Designing a minibinder against a winged helix-turn-helix regulator

The binder covers a mostly helical surface of a bacterial winged helix-turn-helix transcriptional regulator, where leucines, valines and other nonpolar residues lie beside a few arginines.

Target sequence: MNRIAAAKLDPSRAPDLADLGRFLVALGDPIRQGIVMVLSRERLNVGQLAGRFPLSRPAMSHHLKVLADAGLLVRERQGRERVYRLDVKRCRSAVGRLRKFVLDCCAGSACC

Starting binder, 76 residues in three helices: MSKDEKKIKKYVKKLMKLFEKMDENAKDEKKFLKYFKKFLKVMSKLVKVLKKMGINVDEFLAALFLYMMEEAAKNQ

The two are predicted to dock like this:
Amino acid sequence: MNRIAAAKLDPSRAPDLADLGRFLVALGDPIRQGIVMVLSRERLNVGQLAGRFPLSRPAMSHHLKVLADAGLLVRERQGRERVYRLDVKRCRSAVGRLRKFVLDCCAGSACC
Amino acid sequence: MSKDEKKIKKYVKKLMKLFEKMDENAKDEKKFLKYFKKFLKVMSKLVKVLKKMGINVDEFLAALFLYMMEEAAKNQ
């Protein structure tokens, strides 16, 4: 597959593929990549994360929602605060599901 | 092939190998995280080149997913 054809693909035409690919797309933003790297080592609330990046709290909350919706984060209650950490178990599961989906499609299953 | 096009091919190949390493080490949390962090670093480099070339990042990453599907079919 060449680079020009890759740029012309429309992920909306395959909703199930877009949902499975959400993991990769969520990690395509440099800010979200940085957030994931920090949360791989630390548990932080929104304010602490916003202090690590040049972002307002609402902008940080948006990125965290995108990451959480992609299954990359765990949100835990700590008193009145919500802290985030990387969901390593779910990340491992997401990699396995993505690989299985690809193999099933190539074997001529209904998901292709 | 341009310098940027060569970088894209190199980074895509690295991402494919790191994805395989993540899957191979899915039961070892420390090794999985090691390869996942490397995957993110290569992803950051790829995104920079894509933006420099004016390529839509989300569309490219969706196409990369399809490319990974095609490569898996060759290895059945």

All structures and binding effects described here are predicted by computer, not measured in a laboratory. Each trial makes replacements in the current lead, the best binder so far, and is compared with it.

1. What does Met22Val do in the binder's first helix? The design ranks worse. Met22 rests against the target's Val95, whereas the variant cannot be placed reliably. Valine is shorter and less suited to helices, so it may fail to fill the same space.

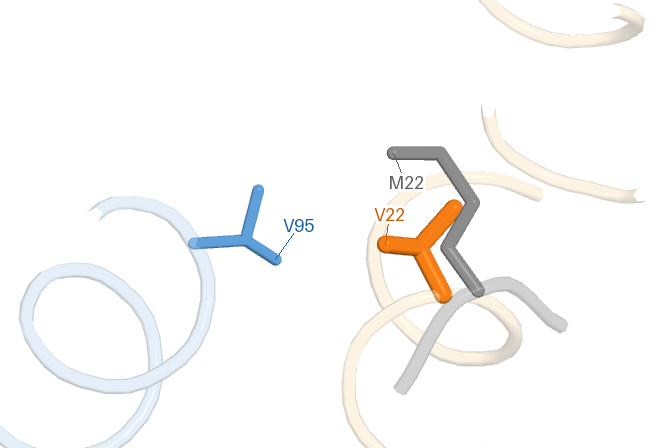
Met22Val beside the target's Val95, with the old side chain gray, the new one orange and target residues blue. Each close-up shows one of several predicted models, with close polar atoms joined by dashes; only those that persist from model to model count as bonds in the text.

2. How does Phe32Glu+Gln76Leu fare? Predicted affinity is lower, and the binding position becomes uncertain. Phe32, in helix 2, lies against the target's Val88, Cys91, Arg92 and Val95, while the terminal Gln76 only grazes target Leu103. A charge in that largely nonpolar patch is the likelier cause, though the replacements are not separated.

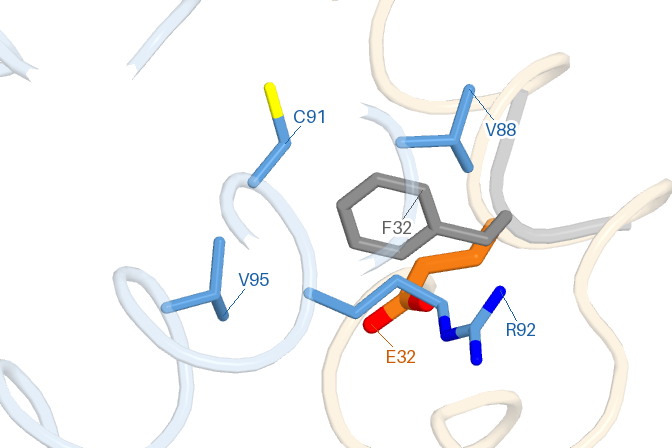
Phe32Glu overlaid on the earlier pose, with target Val88, Cys91, Arg92 and Val95.

3. What comes of Lys51Leu+Gln76Ala? The ranking is about the same, and the current lead stays. Lys51 in helix 2 and Gln76 merely brush the target's Pro30 and Leu103, respectively. Neither new side chain keeps a stable contact, suggesting little is at stake at these edges.

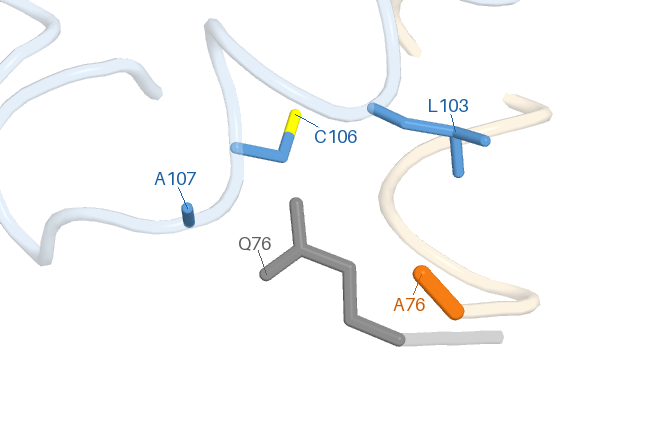
Gln76Ala with target Leu103, Cys106 and Ala107.

4. What happens with Ala63Gln+Met69Ala in helix 3? The modelled interface improves greatly, and this design becomes the current lead. Ala63 has no lasting contact, while Gln63 skims the target's Ala5 and Ala7. Met69 meets target Leu17, Phe101 and Val102; Ala69 meets Cys105 instead. The binder's Glu20, Leu64 and Leu66 gain contacts with target Arg99, Leu24 and Phe101, respectively, although its Phe36 and Phe39 lose some. Less bulk may let the helix settle differently, but neither replacement can take sole credit.

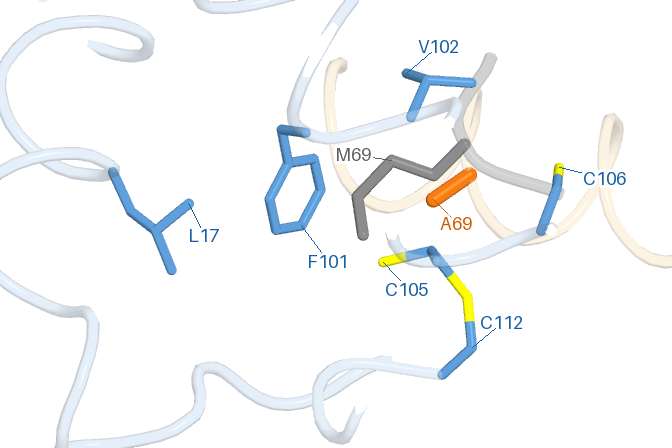
Met69Ala with target Leu17, Phe101, Val102, Cys105, Cys106 and Cys112.

5. What is the effect of Glu20Lys in helix 1? It ranks far worse. Glu20 lies against the target's Arg99, but lysine finds no lasting partner, and binder Leu64 and Ala69 also lose contacts. Repulsion between lysine and arginine, both positive, is a plausible reason.

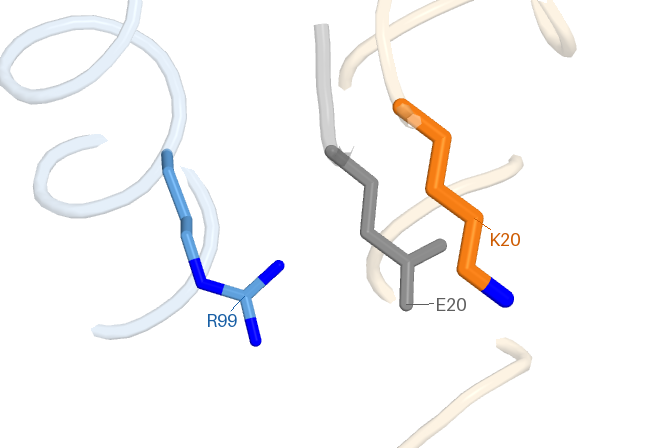
Glu20Lys beside the target's Arg99.

6. How does Ala26Val, in the loop after helix 1, compare? Predicted affinity is much lower. Valine keeps alanine's backbone hydrogen bond to the target's Arg92 and adds contact with Val95. However, binder Met22 loses that same Val95, and binder Glu20 and Phe32 lose target Arg99 and Val88. The branched side chain may crowd its neighbours out.

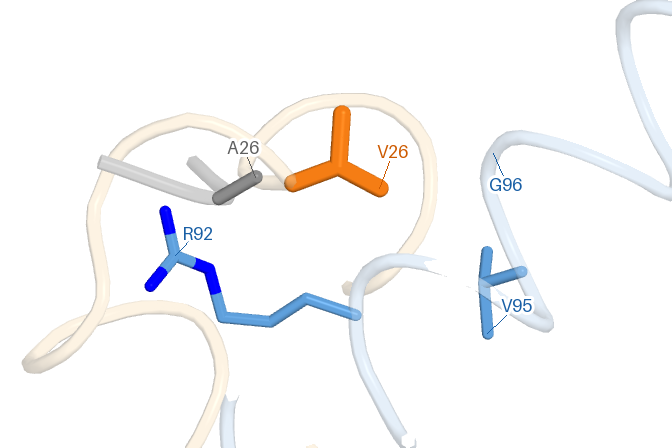
Ala26Val with target Arg92, Val95 and Gly96.

7. Where does Phe36Trp+Asp58Ala leave the design? It ranks far worse, with no dependable binding arrangement. Phe36, in helix 2, sits against the target's Leu27 and Val36, and Asp58, in helix 3, against its Val25. Tryptophan may be too large, or alanine may give up a useful contact; the pairing cannot tell us which.

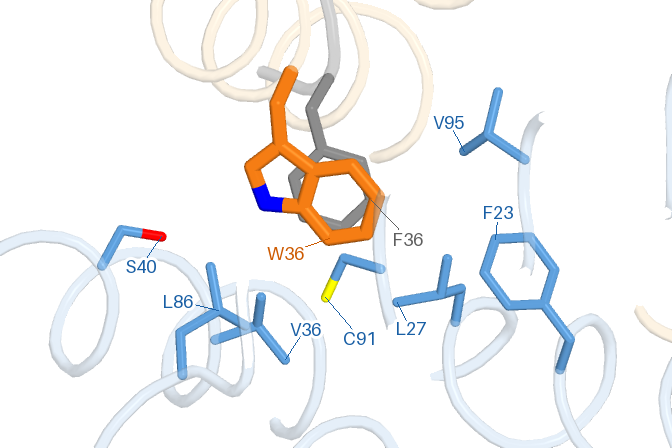
Phe36Trp with target Phe23, Leu27, Val36, Ser40, Leu86, Cys91 and Val95.

8. What follows from Phe39Tyr in helix 2? The modelled interface deteriorates sharply, and the binder's placement becomes unclear. Phe39 has only glancing contact with the target's Leu24 and Leu27, which hardly explains so large an effect. The added hydroxyl may be unwelcome in nonpolar surroundings.

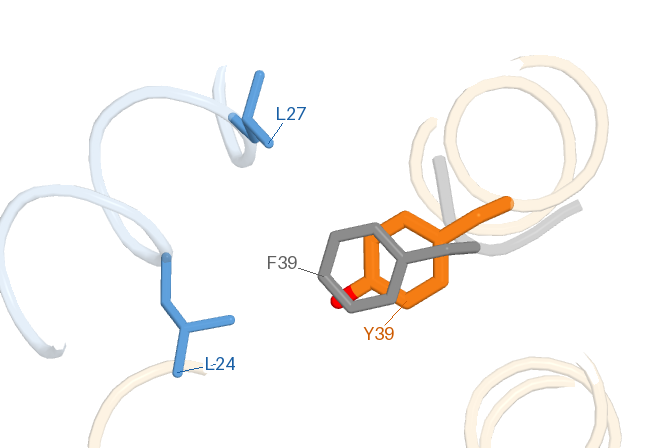
Phe39Tyr with target Leu24 and Leu27.

9. What does Ala62Leu bring to helix 3? Predicted affinity falls steeply. Ala62 lightly touches the target's Gly21 and Val25, whereas leucine holds no contact and the binder moves. Binder Glu20 and Asp23 both lose target Arg99, despite new contacts elsewhere. Leucine's particular shape may fit poorly here.

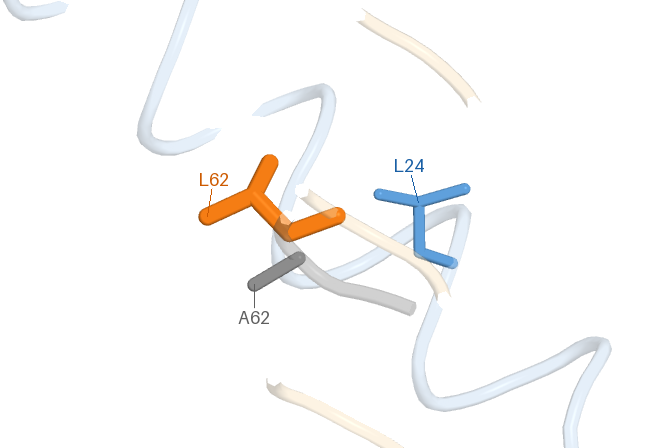
Ala62Leu near target Leu24, with the old binder overlaid on the new pose.

10. How does Phe32Met turn out in helix 2? It ranks far worse. Phe32 spans the target's Val88, Cys91, Arg92 and Val95, but with methionine no reliable complex emerges. Since methionine is also nonpolar, this patch seems to need the broad, rigid ring as well.

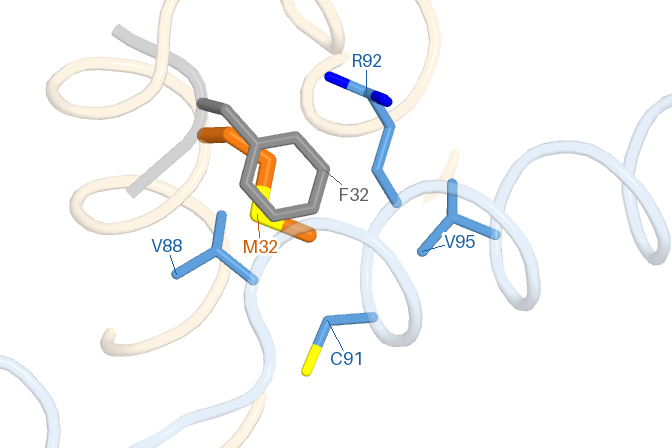
Phe32Met with target Val88, Cys91, Arg92 and Val95.

11. What about Ala72Leu, late in helix 3? The modelled interface deteriorates badly. Ala72 just reaches the target's Val102 and Cys106, while leucine meets Arg99 in a repositioned complex. Binder Glu20, Met22 and Phe32 lose contacts, so the extra bulk may force a poorer overall fit.

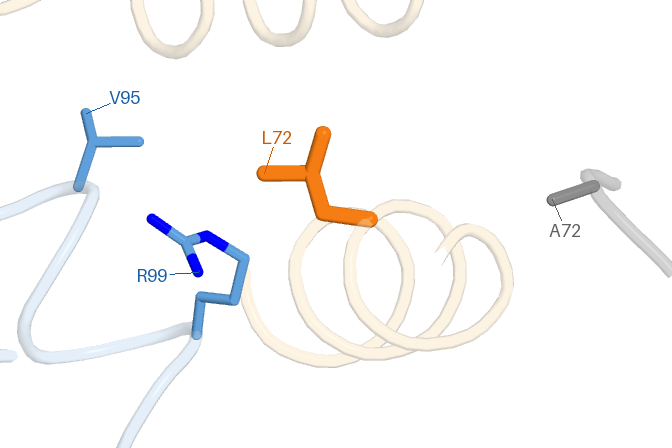
Ala72Leu near target Val95 and Arg99, with the old binder overlaid on the new pose.

12. What does Phe19Ile change in helix 1? Predicted affinity is higher, and the current lead now carries Ile19. Isoleucine keeps phenylalanine's contacts with the target's Leu98 and Arg99 but gives up Val95. Binder Phe36 regains target Leu86, while binder Gln76 loses target Cys106. A smaller nonpolar side chain may let the neighbouring helices seat better.

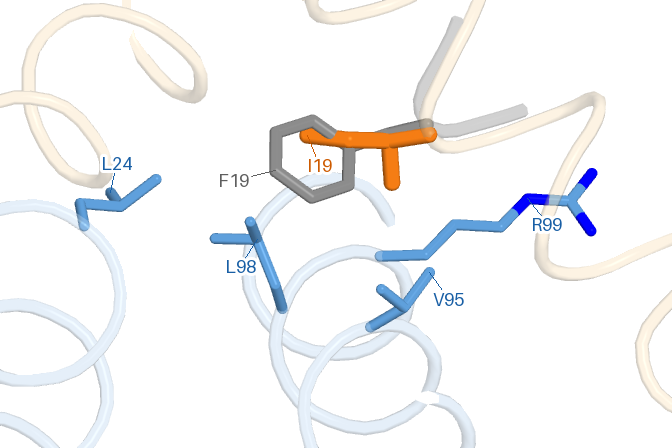
Phe19Ile with target Leu24, Val95, Leu98 and Arg99.

13. What is the result of Leu40Tyr in helix 2? The variant ranks far worse and has no well-defined position on the target. Leu40 nestles among the target's Leu27, Val36 and Met37, a nonpolar site that probably cannot accommodate a longer ring with a polar tip.

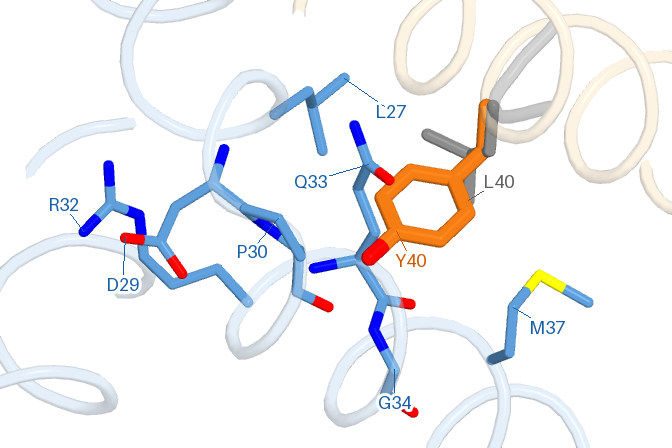
Leu40Tyr overlaid on the earlier pose, with target Leu27, Pro30, Gln33 and Met37 among the residues drawn.

14. How does Ala62Gly+Phe65Pro perform in helix 3? Predicted affinity is essentially unchanged, so neither is kept. Gly62, like alanine, makes only light contact around the target's Gly21 and Val25. Pro65 retains phenylalanine's contacts with target Leu17 and Phe101, trading Leu20 and Gly21 for Leu24 and Leu98. Glycine and proline usually destabilize helices, but continued nonpolar contact may compensate.

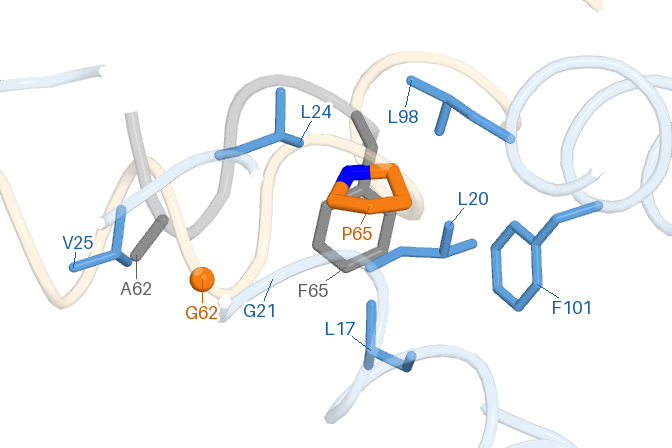
Ala62Gly+Phe65Pro with target Leu17, Leu20, Gly21, Leu24, Val25, Leu98 and Phe101.

15. What does Glu20Phe+Ala62His yield? It ranks level with the current lead, which remains. Phe20 gives up glutamate's salt bridge to the target's Arg99 but lies along Arg99, Val102 and Leu103, perhaps offsetting the loss. His62 rests on target Gly21, which alanine only grazes, so size alone is unlikely to explain leucine's result in trial 9.

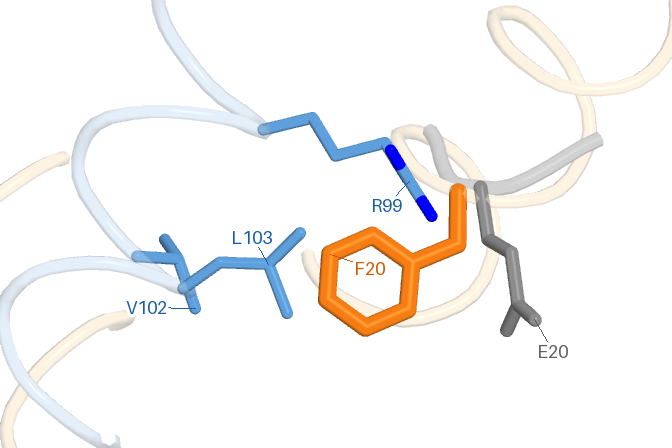
Glu20Phe with target Arg99, Val102 and Leu103.

16. Where does Glu20Gly+Asp58Glu land? The modelled interface is about as good as before, and the pair is not adopted. Gly20 loses the salt bridge and scarcely reaches the target's Arg99, while Glu58 maintains aspartate's contact with target Val25. That bridge appears dispensable, which suggests that trial 5 suffers mainly from the added positive charge.

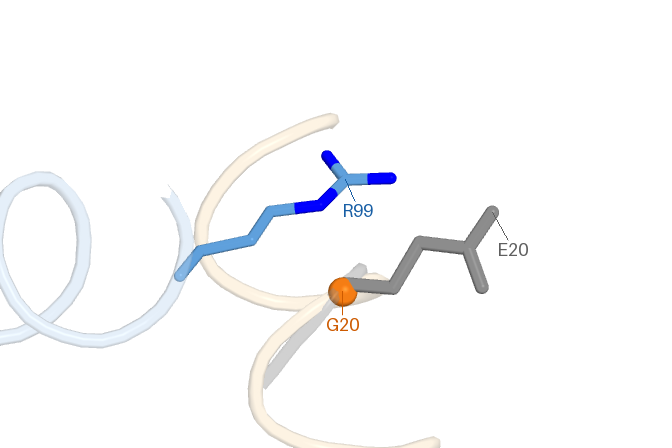
Glu20Gly beside the target's Arg99.

17. What does Asp23Glu do in helix 1? The ranking hardly moves, and Asp23 stays. Glutamate still lies against the target's Arg99 but no longer forms aspartate's salt bridge. Binder Glu20 also pairs with that arginine, which may soften the loss.

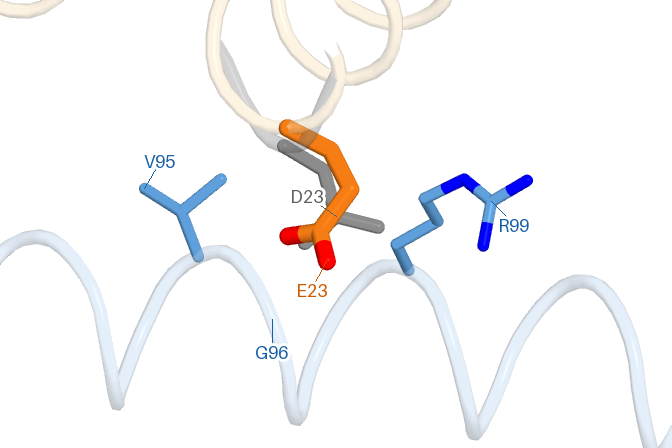
Asp23Glu with target Val95, Gly96 and Arg99.

18. What comes of Val47Leu+Leu66Ser? Predicted affinity is far lower. In helix 2, Leu47 touches the target's Gly28 just as valine does. In helix 3, Leu66 lies against target Phe101, whereas serine only brushes Lys8. The binder slides, rearranging the contacts of its Phe32 and Phe36. Losing the nonpolar partner for Phe101 is a plausible cause, though Leu47 may contribute.

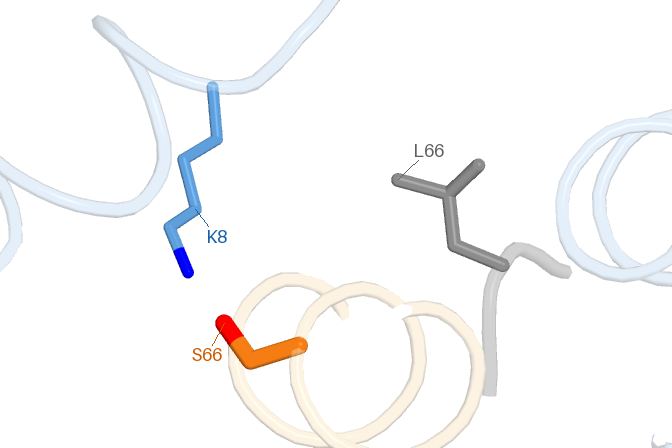
Leu66Ser near target Lys8, with the old binder overlaid on the new pose.

19. How does Asp23Glu+Leu33Ala compare? It ranks far worse, and its placement is unresolved. In the current lead, Asp23 pairs with the target's Arg99 and Leu33, in helix 2, covers its Val88. Because Asp23Glu alone is neutral in trial 17, the evidence points to Leu33Ala, which probably removes needed nonpolar bulk.

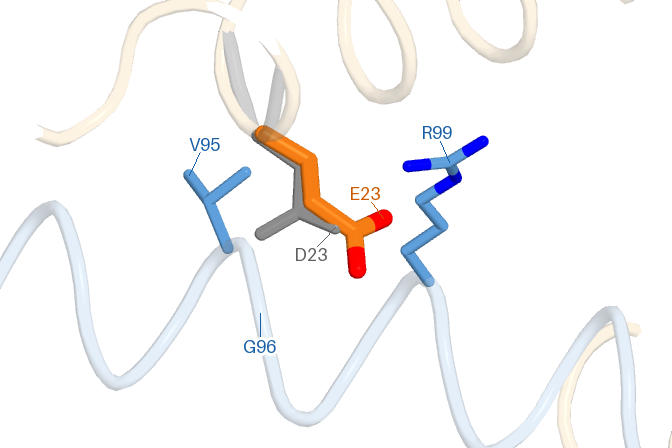
Asp23Glu overlaid on the earlier pose, with target Val95, Gly96 and Arg99.

The best design overall comes from trial 12 and carries Phe19Ile+Ala63Gln+Met69Ala. It ranks far better than the starting binder, and its interface is predicted with confidence.

Final binder: MSKDEKKIKKYVKKLMKLIEKMDENAKDEKKFLKYFKKFLKVMSKLVKVLKKMGINVDEFLAQLFLYMAEEAAKNQ

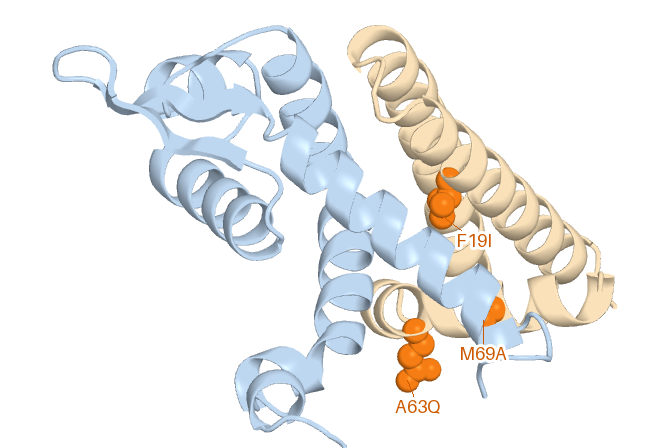
The final complex, with the target pale blue, the binder pale orange and side chains that differ from the start as orange spheres.

For this target, the predictions favor closely fitted nonpolar side chains. Helix 2 of the binder should keep Phe32 and Leu33 over the target's Val88 patch, Phe36 and Leu40 against target Leu27 and Val36, and Phe39 nearby. In helix 1, Ile19 suits target Leu98, and Met22 suits target Val95. In helix 3, the favored design sets Leu64, Phe65 and Leu66 against the target's Leu17, Leu24 and Phe101 region and pairs Gln63 with Ala69, although Pro65 is tolerated alongside Gly62.

The predictions also favor small side chains at binder positions 26 and 72. Binder Glu20 and Asp23 complement the target's Arg99, though neither salt bridge seems essential individually. The things to avoid in the binder are a positive charge at position 20, leucine at 62, tyrosine at 39 or 40, loss of the ring at 32 and, probably, small or polar side chains at 33 and 66.